# Side-chain swaps in a nanobody against a Cystobacterineae iron chaperone

The starting design was a 125-residue nanobody directed at an iron chaperone from Cystobacterineae. All structures and outcomes described here are computational predictions, untested by experiment.

Target sequence: MATKTREPKPIDAYMASLTDPAAKKTLGALRMQLRKLLPGATETISYRMPTFKVDGNAVAGFAFFKTHCGYYPFSGGVVPVLKAELDGYTTSKSGITFLPDEPLPAKLVKKLVQARLAEIATRAKKPAVAKKKALPTRRVTDAAVKRGHRT

Starting nanobody: QVQLVESGGGSVQAGGSLRLSCAASGRTSSLEAMAWFRQAPGKERENVAVIYVDDGETYYAESVKGRFTISRDNAKNTVYLQMNSLKPEDTAVYYCAAVNEVKGPAEGEDAYKYWGQGTQVTVSS

Here is the predicted structure of the unmutated complex.
């Protein structure tokens, strides 16, 4: 028996647009897992991809980009703290890339969500004050600014 | 294959406004997204705003919502960033970016292939 909904969620339209059967299955399962991990989250589209938000904070997002899927924690800090668990995966500052028929393990998704939630909780408790100072490793472009670069 | 040139940077007092322009040239007919990023001294480059070329849909970083507006001139492949109610925290080099096909999160710098040289914006107290 299907439960009728009067208001389609924005992620519903995204999921319906997927024609790759493996991506549809894998990202559908990921969506359901995220619902369980984030039961009060708002499901929305941000930057044209499915996004789960908690109290206005983006916690998790995912997408299919023709030949790959991605999981995105919306923080440059999550992937580095899970480096050992992500060994063997293609990662960047933005998140994790995986093939549509090789879904991320459920335990890994849980760790990614928990790391992001912990990051958000830490930020909410601290005044915006003690930041890490970026090291000036500069030897960057100033020496490359050379006059005479002309057409 | 695409060149991006920013203009419109400069110095302004807090509370003021500036409008940045980014002219795209070269093989621009297949661009999917254009964006503004900024980098303050000692900080990582961060997304400011994104515009999708097909329908003009826009997205903004939380720190600039309600103050900044990204827009595009349909005829000229030029993207603008209207910056109002400027704060000293907005001081940075602003970069225009573009990509033919978005293959990752559009607020991440690794989604973009083409970059301008940057234009300095300085907001004084």
């Amino acid at each position: 028996m299907a439960t009728k909904t009067r208001e389609p969620k924005p992620i519903d339209a995204y999921m319906a647009s997927l024609t790759d059967p493996a991506a549809k299955k894998t990202l559908g399962a990921l969506r359901m897992q995220l619902r369980k991990l984030l039961p009060g989250a708002t499901e929305t589209i941000s930057y044209r991809m499915p996004t789960f938000k908690v109290d206005g904070n983006a916690v998790a997002g995912f997408a299919f980009f023709k030949t790959h899927c991605g999981y995105y924690p919306f923080s440059g800090g999550v992937v580095p703290v899970l480096k050992a668990e992500l060994d063997g995966y293609t990662t960047s500052k933005s998140g994790i890339t995986f093939l549509p028929d090789e879904p991320l393990p459920a335990k890994l998704v849980k760790k990614l969500v928990q790391a992001r939630l912990a990051e958000i909780a830490t930020r909410a408790k601290k005044p915006a004050v003690a930041k890490k100072k970026a090291l000036p490793t500069r030897r960057v472009t100033d020496a490359a600014v050379k006059r005479g670069h002309r057409t | 294959q695409v060149q991006l040139v920013e203009s419109g940077g400069g110095s302004v007092q807090a509370g003021g406004s500036l409008r940045l322009s980014c002219a795209a040239s070269g093989r621009t007919s297949s661009l999917e997204a254009m964006a503004w990023f900024r980098q303050a001294p000692g900080k990582e480059r961060e997304n400011v705003a994104v515009i999708y070329v097909d329908d003009g849909e826009t997205y903004y970083a939380e720190s600039v919502k309600g103050r900044f507006t990204i827009s595009r001139d349909n005829a000229k492949n030029t993207v603008y960033l209207q910056m109002n109610s400027l704060k000293p925290e907005d001081t940075a080099v602003y970069y225009c970016a573009a990509v033919n096909e978005v293959k990752g999160p559009a607020e991440g710098e690794d989604a973009y292939k083409y970059w301008g040289q940057g234009t300095q914006v300085t907001v004084s107290s």

Residues are numbered sequentially along each chain, without an antibody numbering scheme. The binder's CDR2 lay against target Y47 and R48, with D54, D55 and E57 forming salt bridges to the arginine. CDR3 reached across target M49, Y72 and F74 and made polar contacts with K66, H68, S92 and S94, while framework E44 paired with target K93. Each mutant was made from, and compared with, the incumbent, the best design up to that point.

## Y52I/K103P

The predicted affinity of Y52I/K103P trailed far behind the incumbent's. Binder Y52 had hydrogen-bonded to the backbone of target Y47 and packed against R48, while binder K103 had made a backbone hydrogen bond to target H68. Isoleucine lacks a hydroxyl and proline constrains the backbone, but the mutant had no reliable pose in which to examine either effect.

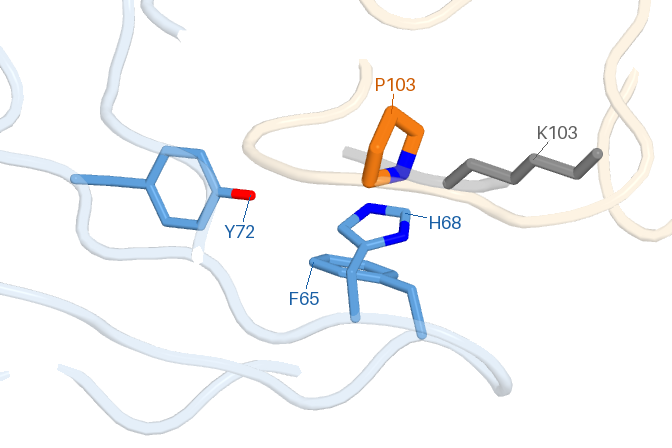
K103P is shown near target F65, H68 and Y72, with the old side chain gray, the new one orange and target residues blue. Dashes in these pictures mark polar contacts in a single prediction; some don't hold up in repeat predictions, and the text doesn't count them.

## D55Q/K103F

With D55Q/K103F, modelled affinity worsened sharply. Binder Q55 made no stable contact in place of the salt bridge to target R48, and F103 rested on target F74 and S75. The binder shifted and lost its salt bridges to target K93 and K66, suggesting that the new packing did not repay the lost charge pairing.

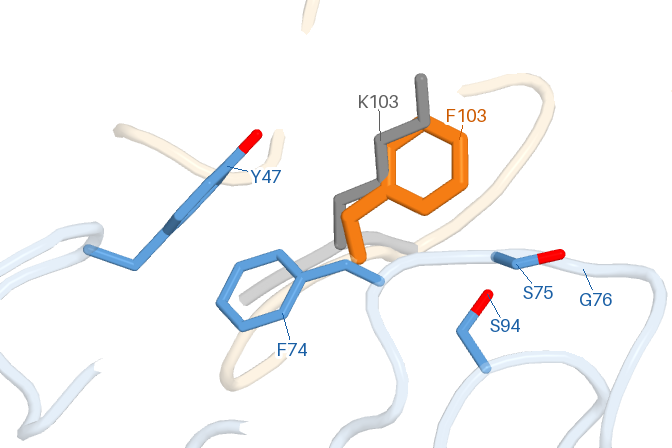
K103F is shown with target Y47, F74, S75, G76 and S94, the old binder laid onto the new pose.

## Y52Q/G104L

In this binder, Y52Q/G104L greatly reduced predicted binding, and no dependable pose emerged. CDR3 G104 had only grazed target F65 and Y72. Leucine may have crowded that space, although the swap also came with the loss of the CDR2 tyrosine.

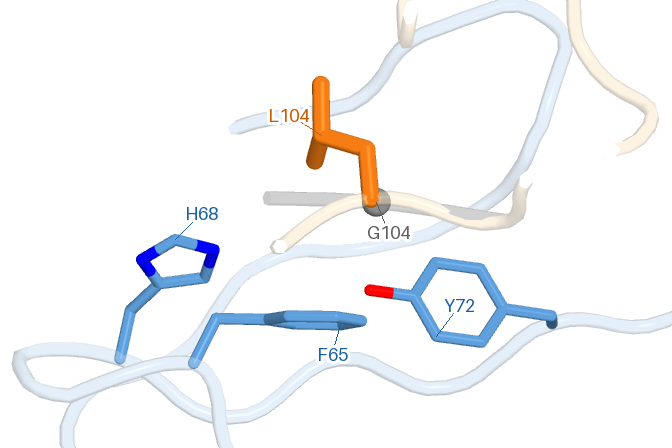
G104L is laid onto the earlier pose beside target F65, H68 and Y72.

## D54Y/D110L

The affinity computed for D54Y/D110L fell far below the incumbent's. Binder D54 had paired with target R48, and D110 had hydrogen-bonded to target S92 and S94. Removing both carboxylates plausibly loosened both loops, but the pose was too uncertain to confirm this.

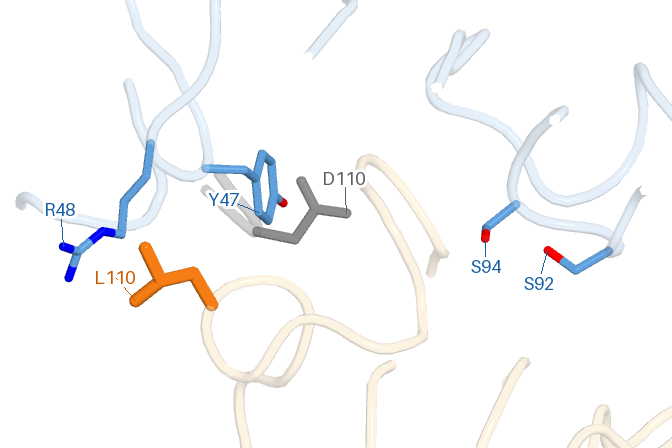
D110L is shown with target Y47, R48, S92 and S94.

## E101Q/D110N

After E101Q/D110N, predicted affinity worsened. Binder Q101 lost steady contact with target K66, and N110 merely brushed K93 and S94 instead of hydrogen-bonding to the serines. Since amides largely preserve the acids' shapes, charge probably mattered at one or both CDR3 positions.

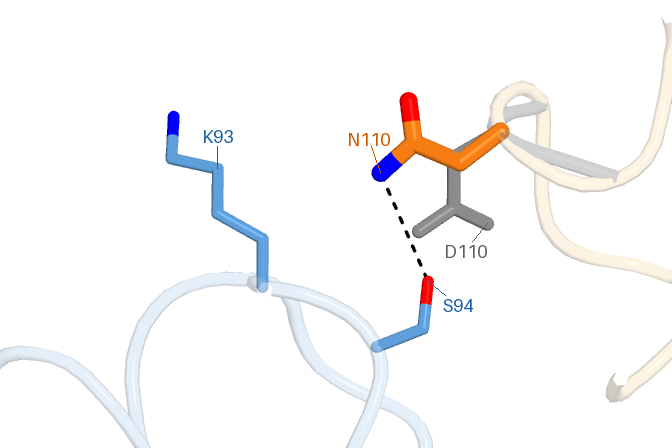
D110N is shown with target K93 and S94, the old binder laid onto the new pose.

## Y52L/K103F

Y52L/K103F reduced modelled binding. Binder L52 packed against target Y47 and R48 without the tyrosine's hydrogen bond, and F103 exchanged the bond to target H68 for packing on F65. In the shifted pose, binder Y59 bonded to the target Y47 backbone, but E44, D55 and E57 lost their salt bridges, apparently the greater cost.

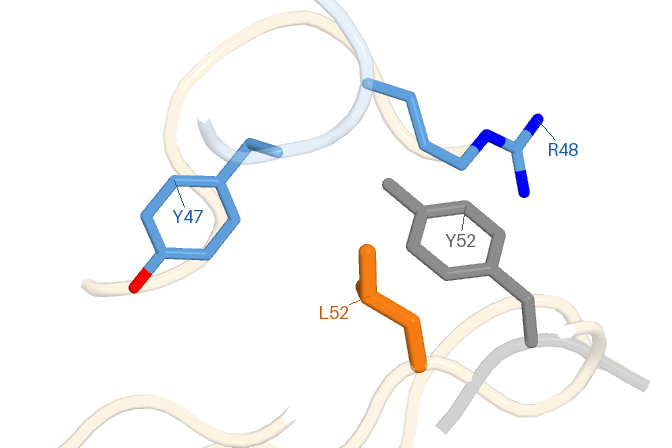
Y52L is shown beside target Y47 and R48.

## Y52L/Y59R

The expected affinity of Y52L/Y59R lagged far behind the incumbent's, with no trustworthy pose. Binder Y59 had packed against target S46 and Y47. The swaps removed both CDR2 rings and placed a positive charge near target R48, where repulsion may have contributed.

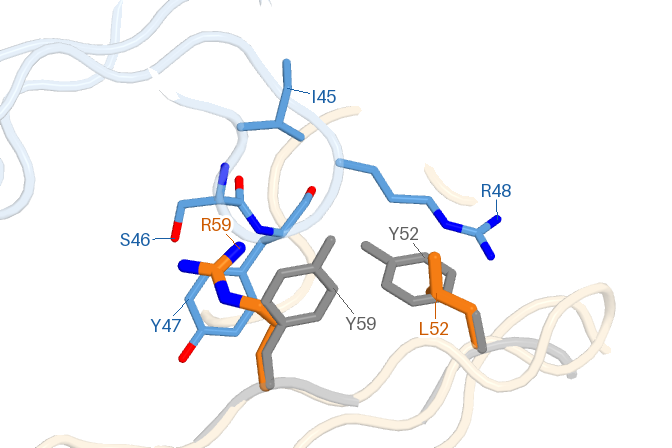
Y59R and Y52L are laid onto the earlier pose beside target I45, S46, Y47 and R48.

## D55N/D110Y

For D55N/D110Y, computed affinity declined. Binder N55 held target R48 by a hydrogen bond instead of a salt bridge, and Y110 left the target serines to pack on K93. The binder moved and gained contacts with target Y47, which seemingly did not make up for the two acids.

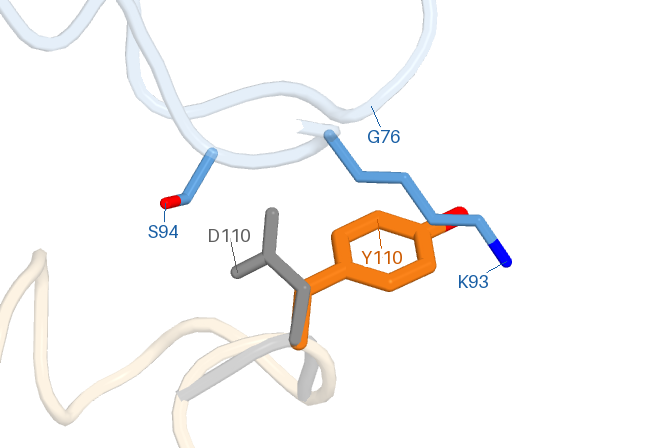
D110Y is shown with target G76, K93 and S94, the old binder laid onto the new pose.

## P105F/G108F

P105F/G108F boosted predicted binding and became the incumbent. In CDR3, P105 had contacted target M49, Y72 and S94, whereas F105 lay against Y47, M49, Y72 and F74, a hydrophobic cluster suited to an aromatic ring. G108 had scarcely reached target S94, while F108 covered S75, G76 and S94. The added burial probably outweighed the loss of binder Y60's backbone bond to target Y47, though neither swap was tested alone.

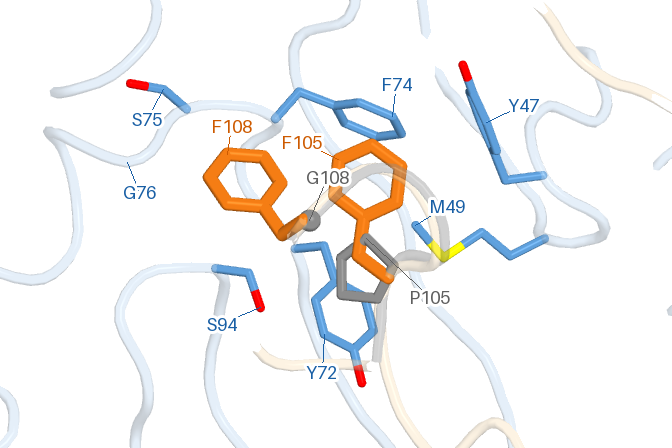
P105F and G108F are shown with target Y47, M49, Y72, F74, S75, G76 and S94, the old binder laid onto the new pose.

## A106L/E107L

The predicted affinity of A106L/E107L far exceeded the incumbent's, and both swaps were carried forward with the phenylalanines. Binder L107 packed on target Y47 as the glutamate had, while L106 touched it less than the alanine had. The contacts therefore did not explain the gain. Removing a charge from beside an aromatic surface may have made it easier to bury.

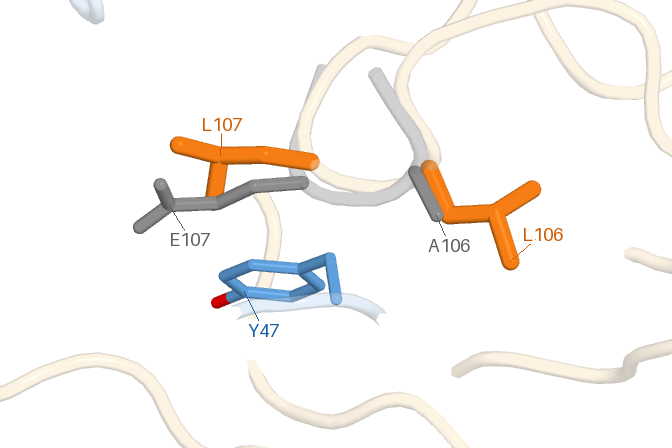
E107L and A106L are shown beside target Y47.

## K103S/F105P

With K103S/F105P, modelled affinity dropped steeply. Binder S103 kept the backbone bond to target H68 but lost the packing that lysine made there in the incumbent. P105 touched target M49, F65 and Y72 without reaching Y47 or F74, and the pose shifted. This was consistent with a role for the ring at 105, although the serine may have shared the cost.

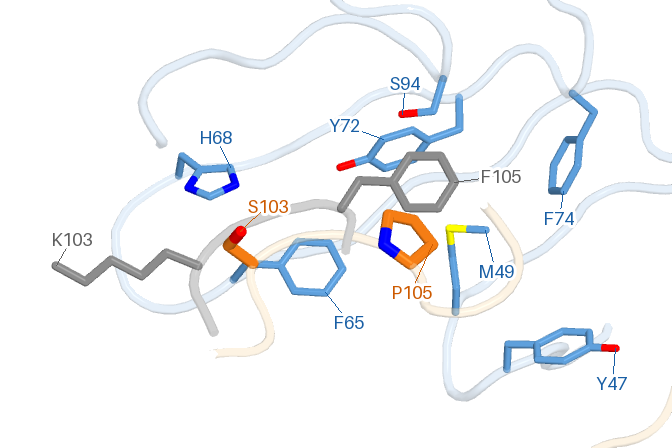
F105P and K103S are shown with target Y47, M49, F65, H68, Y72, F74 and S94.

## E57Y/F108M

In this binder, E57Y/F108M markedly reduced expected binding. Binder Y57 packed on target R48 in place of a salt bridge. Where F108 had spanned target S75, G76, K93 and S94, methionine retained only S94. The pose moved, perhaps because both a charge pair and a broad, flat contact had gone.

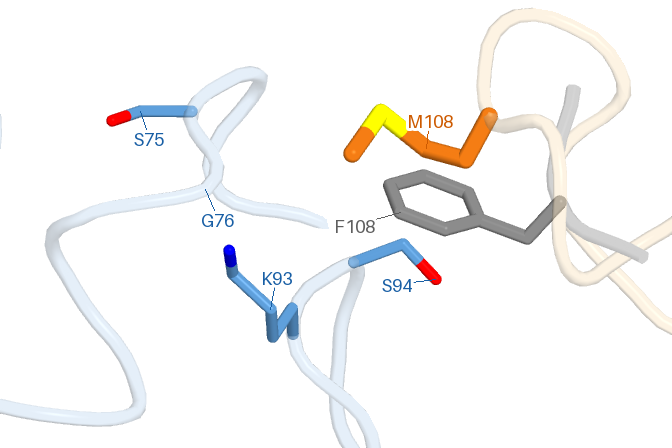
F108M is shown with target S75, G76, K93 and S94.

## Y52Q/K103R

The affinity predicted for Y52Q/K103R fell well short of the incumbent's. Binder Q52 still lay against target R48 but made no bond to the Y47 backbone. R103 kept its contacts with target H68 and added a hydrogen bond to T67, yet brought its charge close to K66. The missing bond or the repulsion could have shifted the pose.

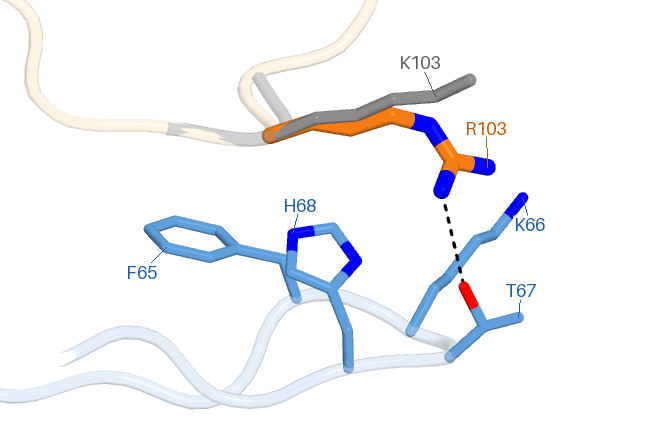
K103R is shown with target F65, K66, T67 and H68.

## Y59F/F105K

After Y59F/F105K, computed affinity was much worse. Binder F59 moved from target S46 and Y47 to Y47 and R48. K105 hydrogen-bonded to the target S46 backbone and still touched M49, Y72 and F74, but a charge among these side chains was probably costly. The displaced binder also lost the hydrogen bond from Y52 and the salt bridge from E101.

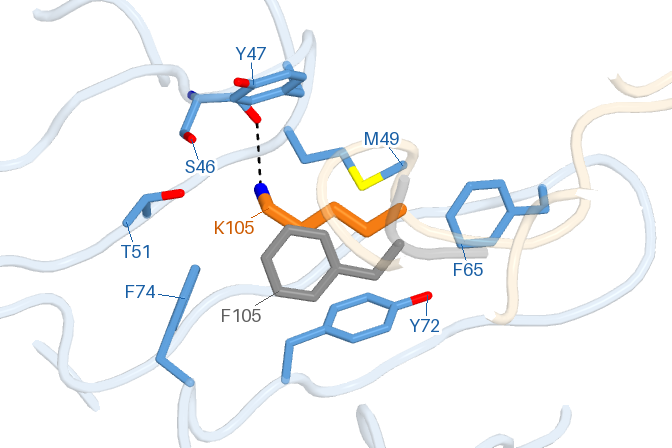
F105K is shown with target S46, Y47, M49, T51, F65, Y72 and F74.

## Y52V/G104N

Y52V/G104N strongly reduced predicted binding. Binder V52 retained only the packing on target R48. N104 gained a hydrogen bond to target Y72, but the pose shifted, and binder K103 and F108 lost their packing on target H68 and S75, respectively. A side chain at 104 may have disturbed the loop, though the missing tyrosine could also account for the decline.

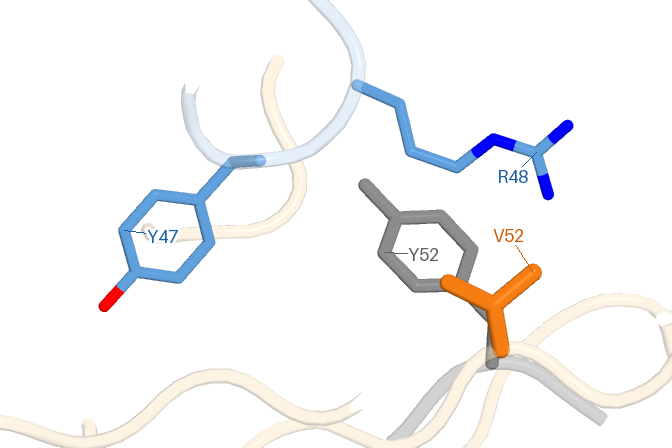
Y52V is shown beside target Y47 and R48.

## The resulting design and the target's preferences

The best design was P105F/A106L/E107L/G108F, with a confidently modelled interface and far better predicted binding than the start.

Final nanobody: QVQLVESGGGSVQAGGSLRLSCAASGRTSSLEAMAWFRQAPGKERENVAVIYVDDGETYYAESVKGRFTISRDNAKNTVYLQMNSLKPEDTAVYYCAAVNEVKGFLLFEDAYKYWGQGTQVTVSS

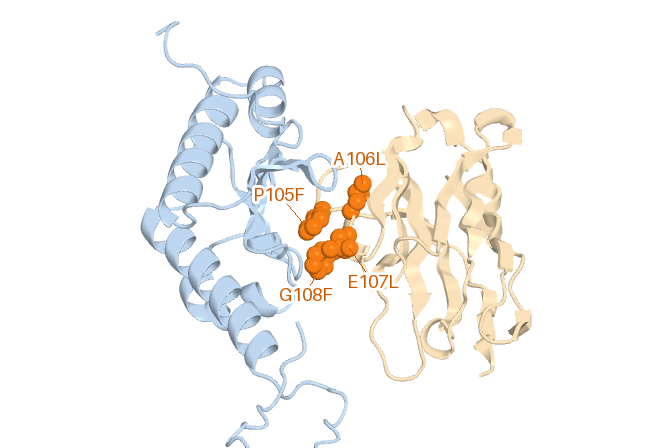
The final complex is shown with the target pale blue, the binder pale orange and the changed side chains as orange spheres.

The predictions favored a hydrophobic CDR3 center flanked by polar anchors. The center comprised an aromatic ring at binder 105 against target Y47, M49, Y72 and F74, another at 108 over S75, G76, K93 and S94, and leucines at 106 and 107 beside Y47. Among the anchors, they favored acids at binder 54, 55 and 57 for target R48, at 101 for K66 and at 110 for S92, together with Y52 and Y59 at target Y47, K103 at H68 and glycine at 104.

The changes to avoid were neutralizing those acids, replacing Y52, shrinking or charging F105, and adding positive charge near target R48. Because every mutant carried two swaps, these preferences are better supported as a pattern than at any single position.